Researcher: The starting design is a nanobody against an ABM domain-containing protein from Rhodobacterales.

Target: MAQMMNCIKFKPKAGSHDALYKAIAIYLRDYPLPETVRLSAHDIGDGEHALIGFWGDLEDLADVLSNRIDNRFSDVIKPFVTPYPSGDEFQSFSGPGIDYNAFLESDD

Starting nanobody: QVQLQESGGGLVQPGGSLRLSCAASGDISRLEILGWYRQSPGKQRELVATIFRSGYEYHVYSVKGRFTISRENAKNAWYLQMNSLKPEDTGVYYCHAYKSIFTHSWGQGTQVTVSS

Predicted complex (target, then binder):
């Protein structure tokens, strides 16, 4: 089954690093994800950071979404980030995994 | 957050067809996943089908080959074509818009009943 990925990008304000990540840590403590999901935060350059996580398959993600009604992440980070030109406090990317090793079995 | 409204539900005989529509109050082109879920009486809401911004589609095994998800970004809408309907497909169908694990929206639901 294809593993799901979700990546959230944002632009921390100068001087806000510690306060931003304290707010994120409190949010994730109060609205925890399943123990099978590990999020990690990364400096990805050019003033951007990323919060990335891997899920099981789509049905695992769907179960989490069916029981999760919180939509406050933007509000949590808003004081500590510069919004994108769209007005969004963060951008997001999601997708199923691709097993590139399966193409070694594709004998053409 | 976008607001979502389903339409197209109803009563249909086994083997029949229905087309569900989800209308969004705003631009859907930047949403990562558009979906359809269903809930049978006394059960939890379950995934039926999704379409990603990339165009990747997923249908759960029980509906694969019978249901088809599609989208029209210009109309801020997506659809579920349901063919070869079975009594076990009966339930309330919800559309779902996903931007991220922290930001997603549900419709109000539309009843689909498959019975003779």
């Amino acid at each position: 089954m294809a593993q799901m990925m979700n990546c959230i990008k944002f632009k921390p304000k100068a001087g806000s690093h510690d306060a931003l990540y304290k707010a994120i840590a409190i949010y994730l403590r109060d609205y925890p994800l399943p123990e099978t999901v590990r999020l990690s935060a990364h400096d990805i350059g050019d003033g951007e950071h990323a919060l990335i996580g891997f899920w099981g398959d789509l049905e695992d993600l769907a179960d989490v979404l069916s029981n999760r009604i919180d939509n406050r992440f933007s509000d949590v980070i808003k004081p500590f980030v510069t919004p994108y030109p769209s007005g969004d406090e963060f951008q997001s990317f999601s997708g199923p995994g691709i097993d590139y090793n399966a193409f070694l079995e594709s004998d053409d | 957050q976008v607001q979502l409204q389903e339409s197209g539900g109803g009563l249909v005989q086994p083997g029949g067809s229905l087309r569900l529509s989800c209308a969004a109050s705003g631009d859907i082109s930047r949403l990562e996943i558009l979906g359809w879920y269903r809930q049978s009486p006394g059960k939890q809401r379950e995934l039926v089908a999704t379409i990603f911004r990339s165009g990747y589609e997923y249908h759960v095994y029980s509906v694969k080959g019978r249901f088809t998800i599609s989208r029209e970004n210009a109309k801020n809408a997506w659809y579920l074509q349901m063919n070869s309907l079975k009594p076990e497909d009966t339930g309330v169908y919800y559309c779902h818009a996903y931007k991220s694990i922290f930001t997603h929206s549900w419709g109000q639901g539309t009843q689909v009943t498959v019975s003779s």

Numbering each chain sequentially, without an antibody scheme, how does it sit?

Modeller: Structures and binding effects here are all computed, never measured. The binder's Y37, L47, H96, Y98, H104 and W106 lie against the target helix carrying A62 and L65. Binder E32 hydrogen-bonds to the backbone of target S94 on a strand, F52 covers target M4, L58, G95 and P96, and CDR3's I101 and F102 reach hydrophobic target side chains.

Researcher: Briefly, I33->M + K99->R and binding?

Modeller: The pair improves predicted binding and becomes the working design. In CDR1, I33 only grazes target M4 and L61, whereas M33 packs against target L58. In CDR3, R99 keeps lysine's salt bridge to target D88 and adds a hydrogen bond to the target's F90 backbone. Either swap could be responsible.

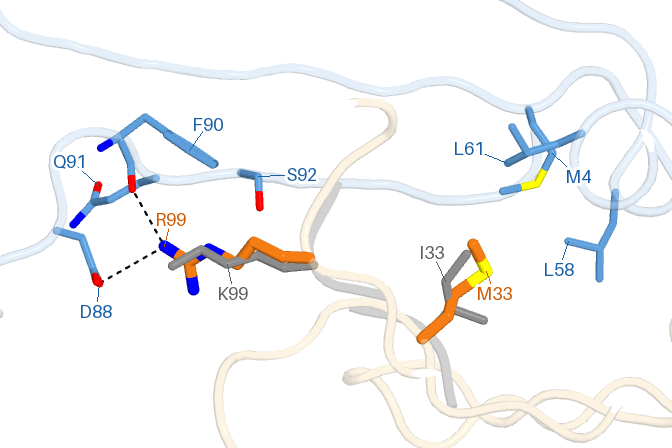
I33->M + K99->R near target L58, D88 and F90, with old side chains gray, new ones orange and target residues blue. Dashes in these pictures mark polar contacts in a single prediction; some don't hold up in repeat predictions, and the text doesn't count them.

Researcher: Does Y58->E + R99->L make the binder less effective?

Modeller: No, it is predicted to be about equally effective, so the working design stays. CDR2's position 58 loses its hydrogen bond to target E59, and L99 gives up the salt bridge while keeping a backbone bond to target S92. Neither lost bond appears essential.

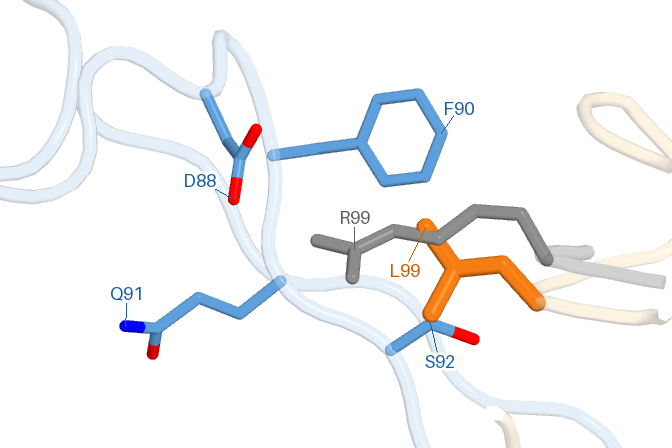
R99->L with target D88, F90 and S92.

Researcher: Does R53->N + T103->L cost us anything?

Modeller: Predicted binding holds, and the pair is not adopted. CDR2's R53 only brushes target S92, and N53 has no lasting contact. Either side chain at CDR3's 103 just skims target N71 and F90. Both positions look peripheral.

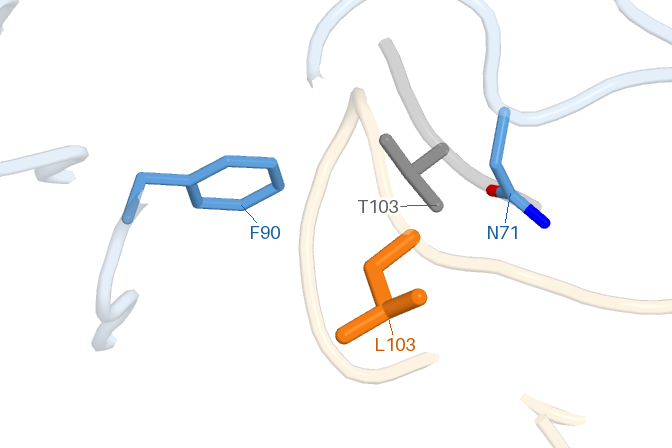
T103->L with target N71 and F90.

Researcher: Which binds more tightly, E32->Y + H104->L or the working design?

Modeller: The working design, by a wide predicted margin. The variant cannot be placed reliably. Tyrosine may be too bulky where E32 meets the target's S94 backbone, or leucine may poorly replace H104 against target L65.

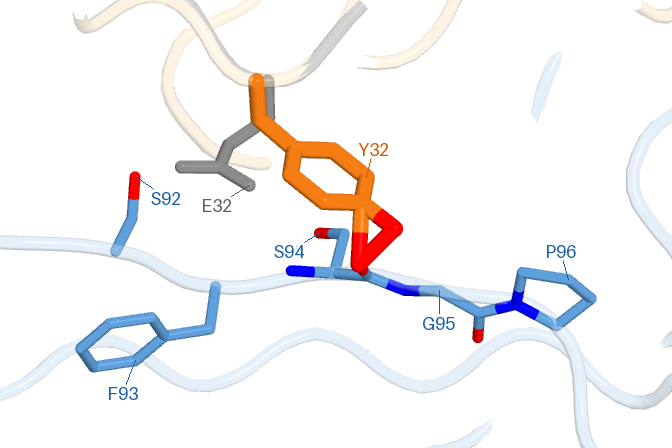
E32->Y beside target S92, F93 and S94.

Researcher: What does I101->N + F102->Y do to binding?

Modeller: It severely impairs predicted binding, leaving no dependable pose. I101 rests on target W55, L65 and I69, and F102 on target I8, Y27, L28, L39 and F73. Both swaps bring polar groups into greasy surroundings, where shedding water is probably costly.

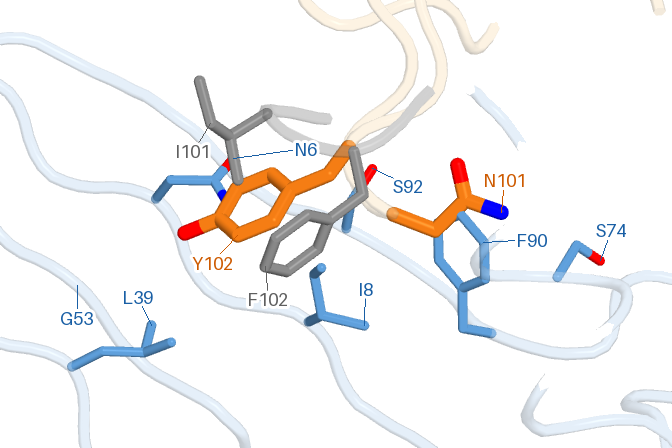
I101->N + F102->Y laid onto the earlier design's pose, near target I8, L39 and F90.

Researcher: Does F52->H + Y58->N render the binder less effective?

Modeller: Yes, less effective in the prediction, and its placement is uncertain. Both CDR2 rings pack against target L58, and smaller, more polar replacements plausibly cover that leucine less well.

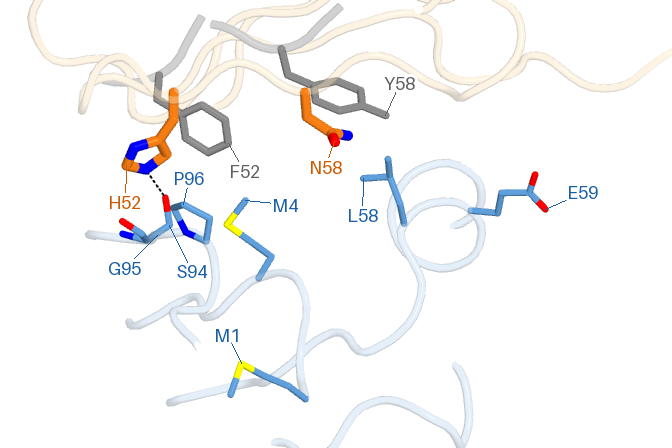
F52->H + Y58->N with target M4, L58, E59 and P96.

Researcher: Do we lose anything with E32->D + S100->N?

Modeller: No, we gain predicted binding, and this becomes the working design. D32 keeps the bond to the target's S94 backbone and adds one to its side chain. CDR3's position 100 moves from target I8 to F90 and S92, hydrogen-bonding to the latter. Short polar groups seem to suit this strand's serines, though neither swap is isolated.

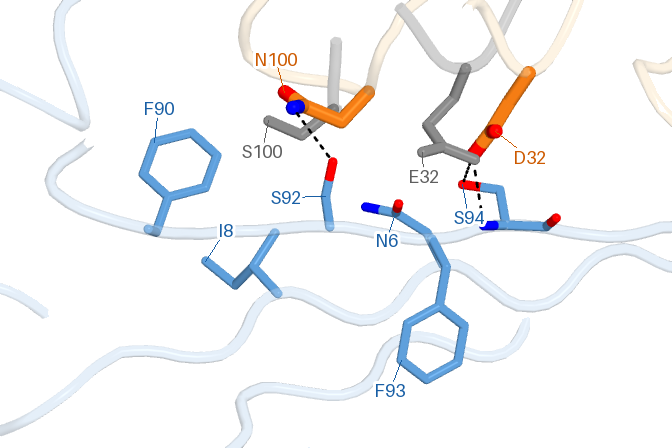
E32->D + S100->N with target F90, S92 and S94.

Researcher: Compare F52->I + Y56->R with the working design: which binds more tightly?

Modeller: The working design is predicted to be far tighter. I52 keeps target P96 but loses M4, L58 and G95, while R56 loses tyrosine's contact with that proline. Flat rings probably cover this patch better than branched or charged chains.

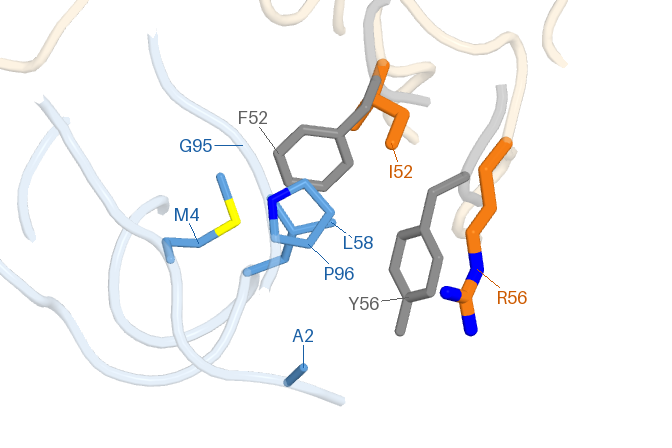
F52->I + Y56->R with target M4, L58, G95 and P96.

Researcher: Briefly, Y98->G + I101->L?

Modeller: Predicted binding falls sharply, with no trustworthy pose. Glycine removes the ring lying on target M4 and L65 and may loosen CDR3. Leucine reshapes the side chain touching target W55 and L61, a milder change, but their effects cannot be separated.

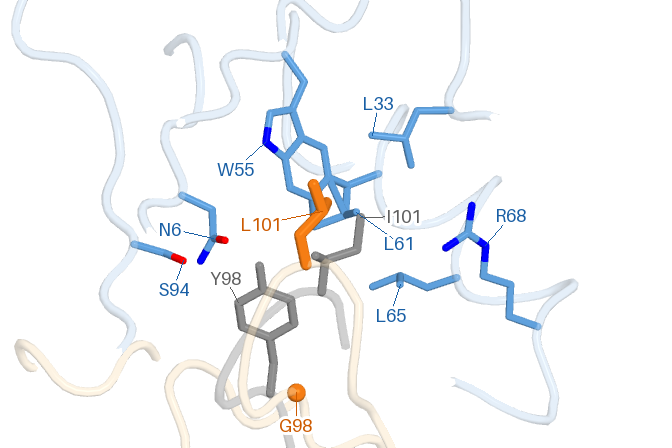
Y98->G + I101->L with target W55, L61 and L65.

Researcher: Is the binder less effective with N100->K + F102->Y?

Modeller: Yes, much less by prediction, and no pose is convincing. Lysine replaces the amide bonded to target S92, while tyrosine adds a hydroxyl near target I8, Y27 and F73. F102->Y has now appeared in two large losses, which is suggestive, though it never comes alone.

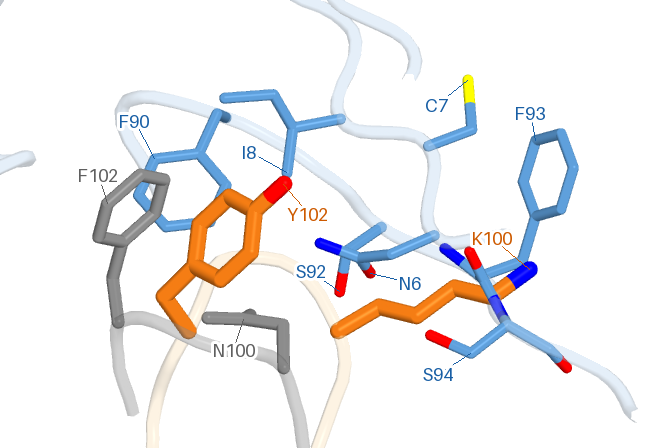
N100->K + F102->Y laid onto the earlier design's pose, near target I8, F90 and S92.

Researcher: Does R99->I + T103->D cost us anything?

Modeller: Yes, predicted binding is lost. R99 by now hardly reaches the target, and I99 actually gains packing on target F90 and a backbone bond to S92. However, binder N100 loses its bond to that serine, and D103 brings a charge near target F73 without firm contacts. Either might explain the decline.

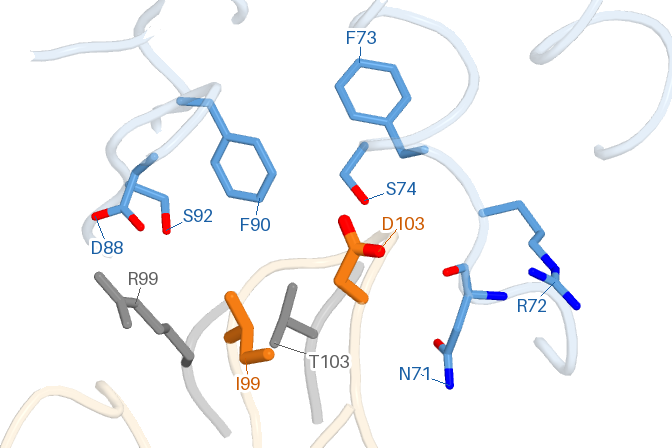
R99->I + T103->D with target F73, F90 and S92.

Researcher: Which is tighter, Y98->W + I101->T or the working design?

Modeller: The working design, by far, in the prediction. Yet W98 keeps target M4 and L65, adds N6 and L61, and hydrogen-bonds to S94. T101 loses target L61 but bonds to N6. The contacts don't explain this loss, and more contacts need not mean a better design.

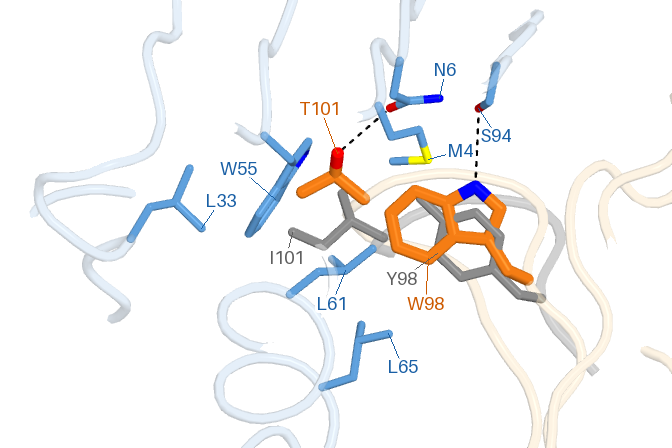
Y98->W + I101->T with target M4, N6, L61, L65 and S94.

Researcher: What about D32->N + H96->I and binding?

Modeller: It is predicted to suffer greatly, and the pose becomes unreliable. Asparagine keeps aspartate's size but turns one hydrogen-bond acceptor into a donor beside target S94. Isoleucine replaces CDR3's H96 ring against target L65. Either could disturb the fit.

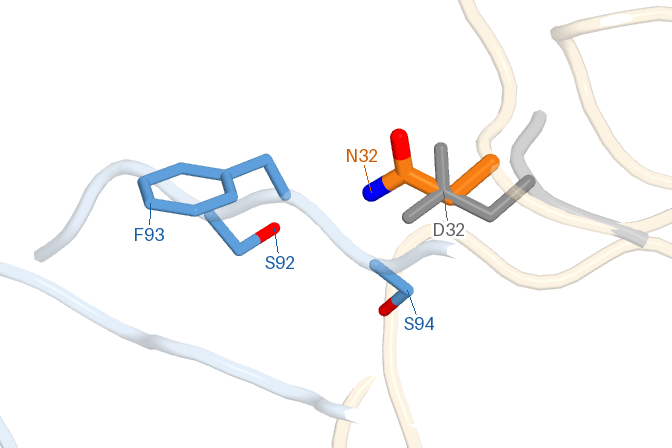
D32->N with target S92, F93 and S94.

Researcher: Does D32->Q + L34->V render the binder less effective?

Modeller: No, it is predicted to be more effective, and becomes the working design. Q32 keeps the bond to the target's S94 backbone and reaches G95, so a negative charge appears unnecessary here. CDR1's position 34 has no stable target contact before or after, but could influence loop shape. Binder Y98 also gains a hydrogen bond to target S94, and N100 one to the S92 backbone.

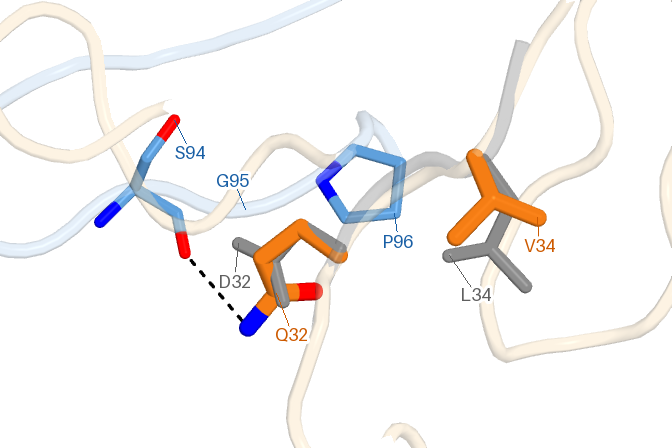
D32->Q + L34->V near target S94, G95 and P96, with the old binder laid onto the new pose.

Researcher: Is there a cost to Y98->P + H104->R?

Modeller: Yes, a large predicted loss, with no credible placement. Proline removes the ring spanning target M4, L61, L65 and S94 and constrains the backbone. Arginine puts a long, charged chain where H104 meets target L65. Both could contribute.

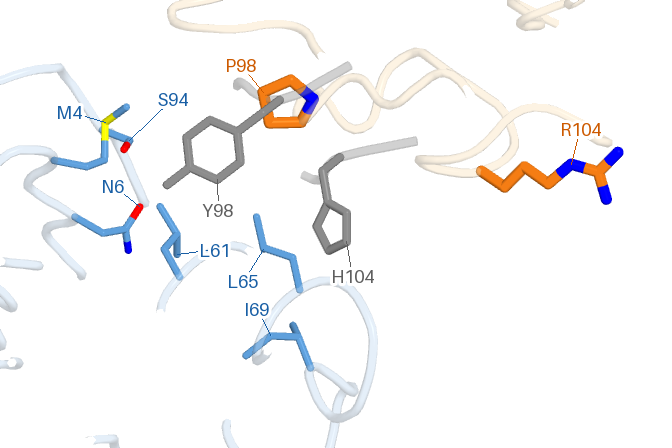
Y98->P + H104->R laid onto the earlier design's pose, near target M4, L61, L65 and S94.

Researcher: Compare N100->M + I101->F with the working design: which binds more tightly?

Modeller: The prediction favors the working design. M100 loses the bond to the target's S92 backbone. F101 reaches target I8, L51 and W55 but gives up L65 and the backbone bond to N6. The pose shifts, suggesting that extra bulk displaces the loop from its polar partners.

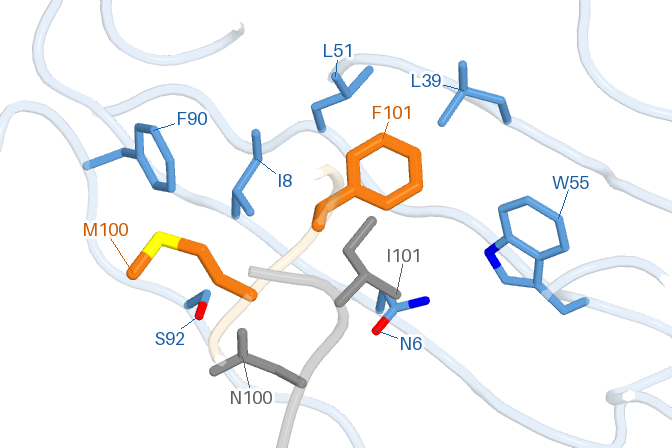
N100->M + I101->F with target N6, I8, W55 and S92.

Researcher: Which design is best overall?

Modeller: The one carrying E32->Q + I33->M + L34->V + K99->R + S100->N. Its predicted binding is far better than the start's, with moderate confidence in the interface.

Final nanobody: QVQLQESGGGLVQPGGSLRLSCAASGDISRLQMVGWYRQSPGKQRELVATIFRSGYEYHVYSVKGRFTISRENAKNAWYLQMNSLKPEDTGVYYCHAYRNIFTHSWGQGTQVTVSS

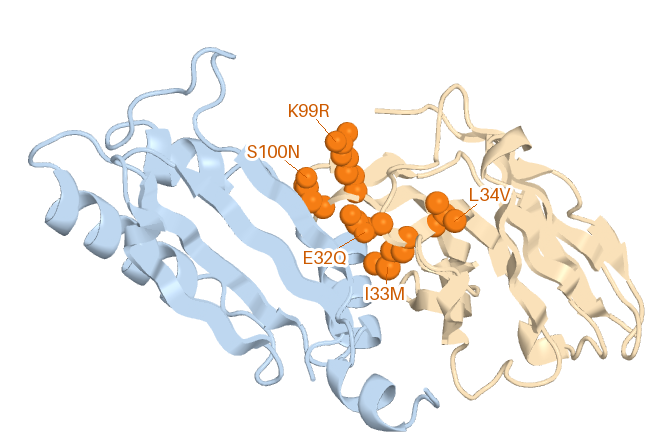
The whole final complex, with the target pale blue, the binder pale orange and side chains that differ from the start as orange spheres.

Researcher: What does this target want from a binder?

Modeller: The predictions favor polar partners for its S92 to S94 strand, best supplied here by binder Q32 and N100. They favor hydrophobic cover nearby: binder F52 over target M4, L58 and P96, Y98 over M4, L61 and L65, I101 against N6 and L65, and F102 against I8, F73 and F90. Binder Y37, L47 and H104 line the helix. Positions 53 and 103 look peripheral, and the salt bridge from 99 dispensable.

The predictions discourage replacing F52, Y98, I101 or H104, adding a hydroxyl at 102, or putting long side chains at 100. Every trial pairs two swaps, so these preferences for individual positions remain inferences.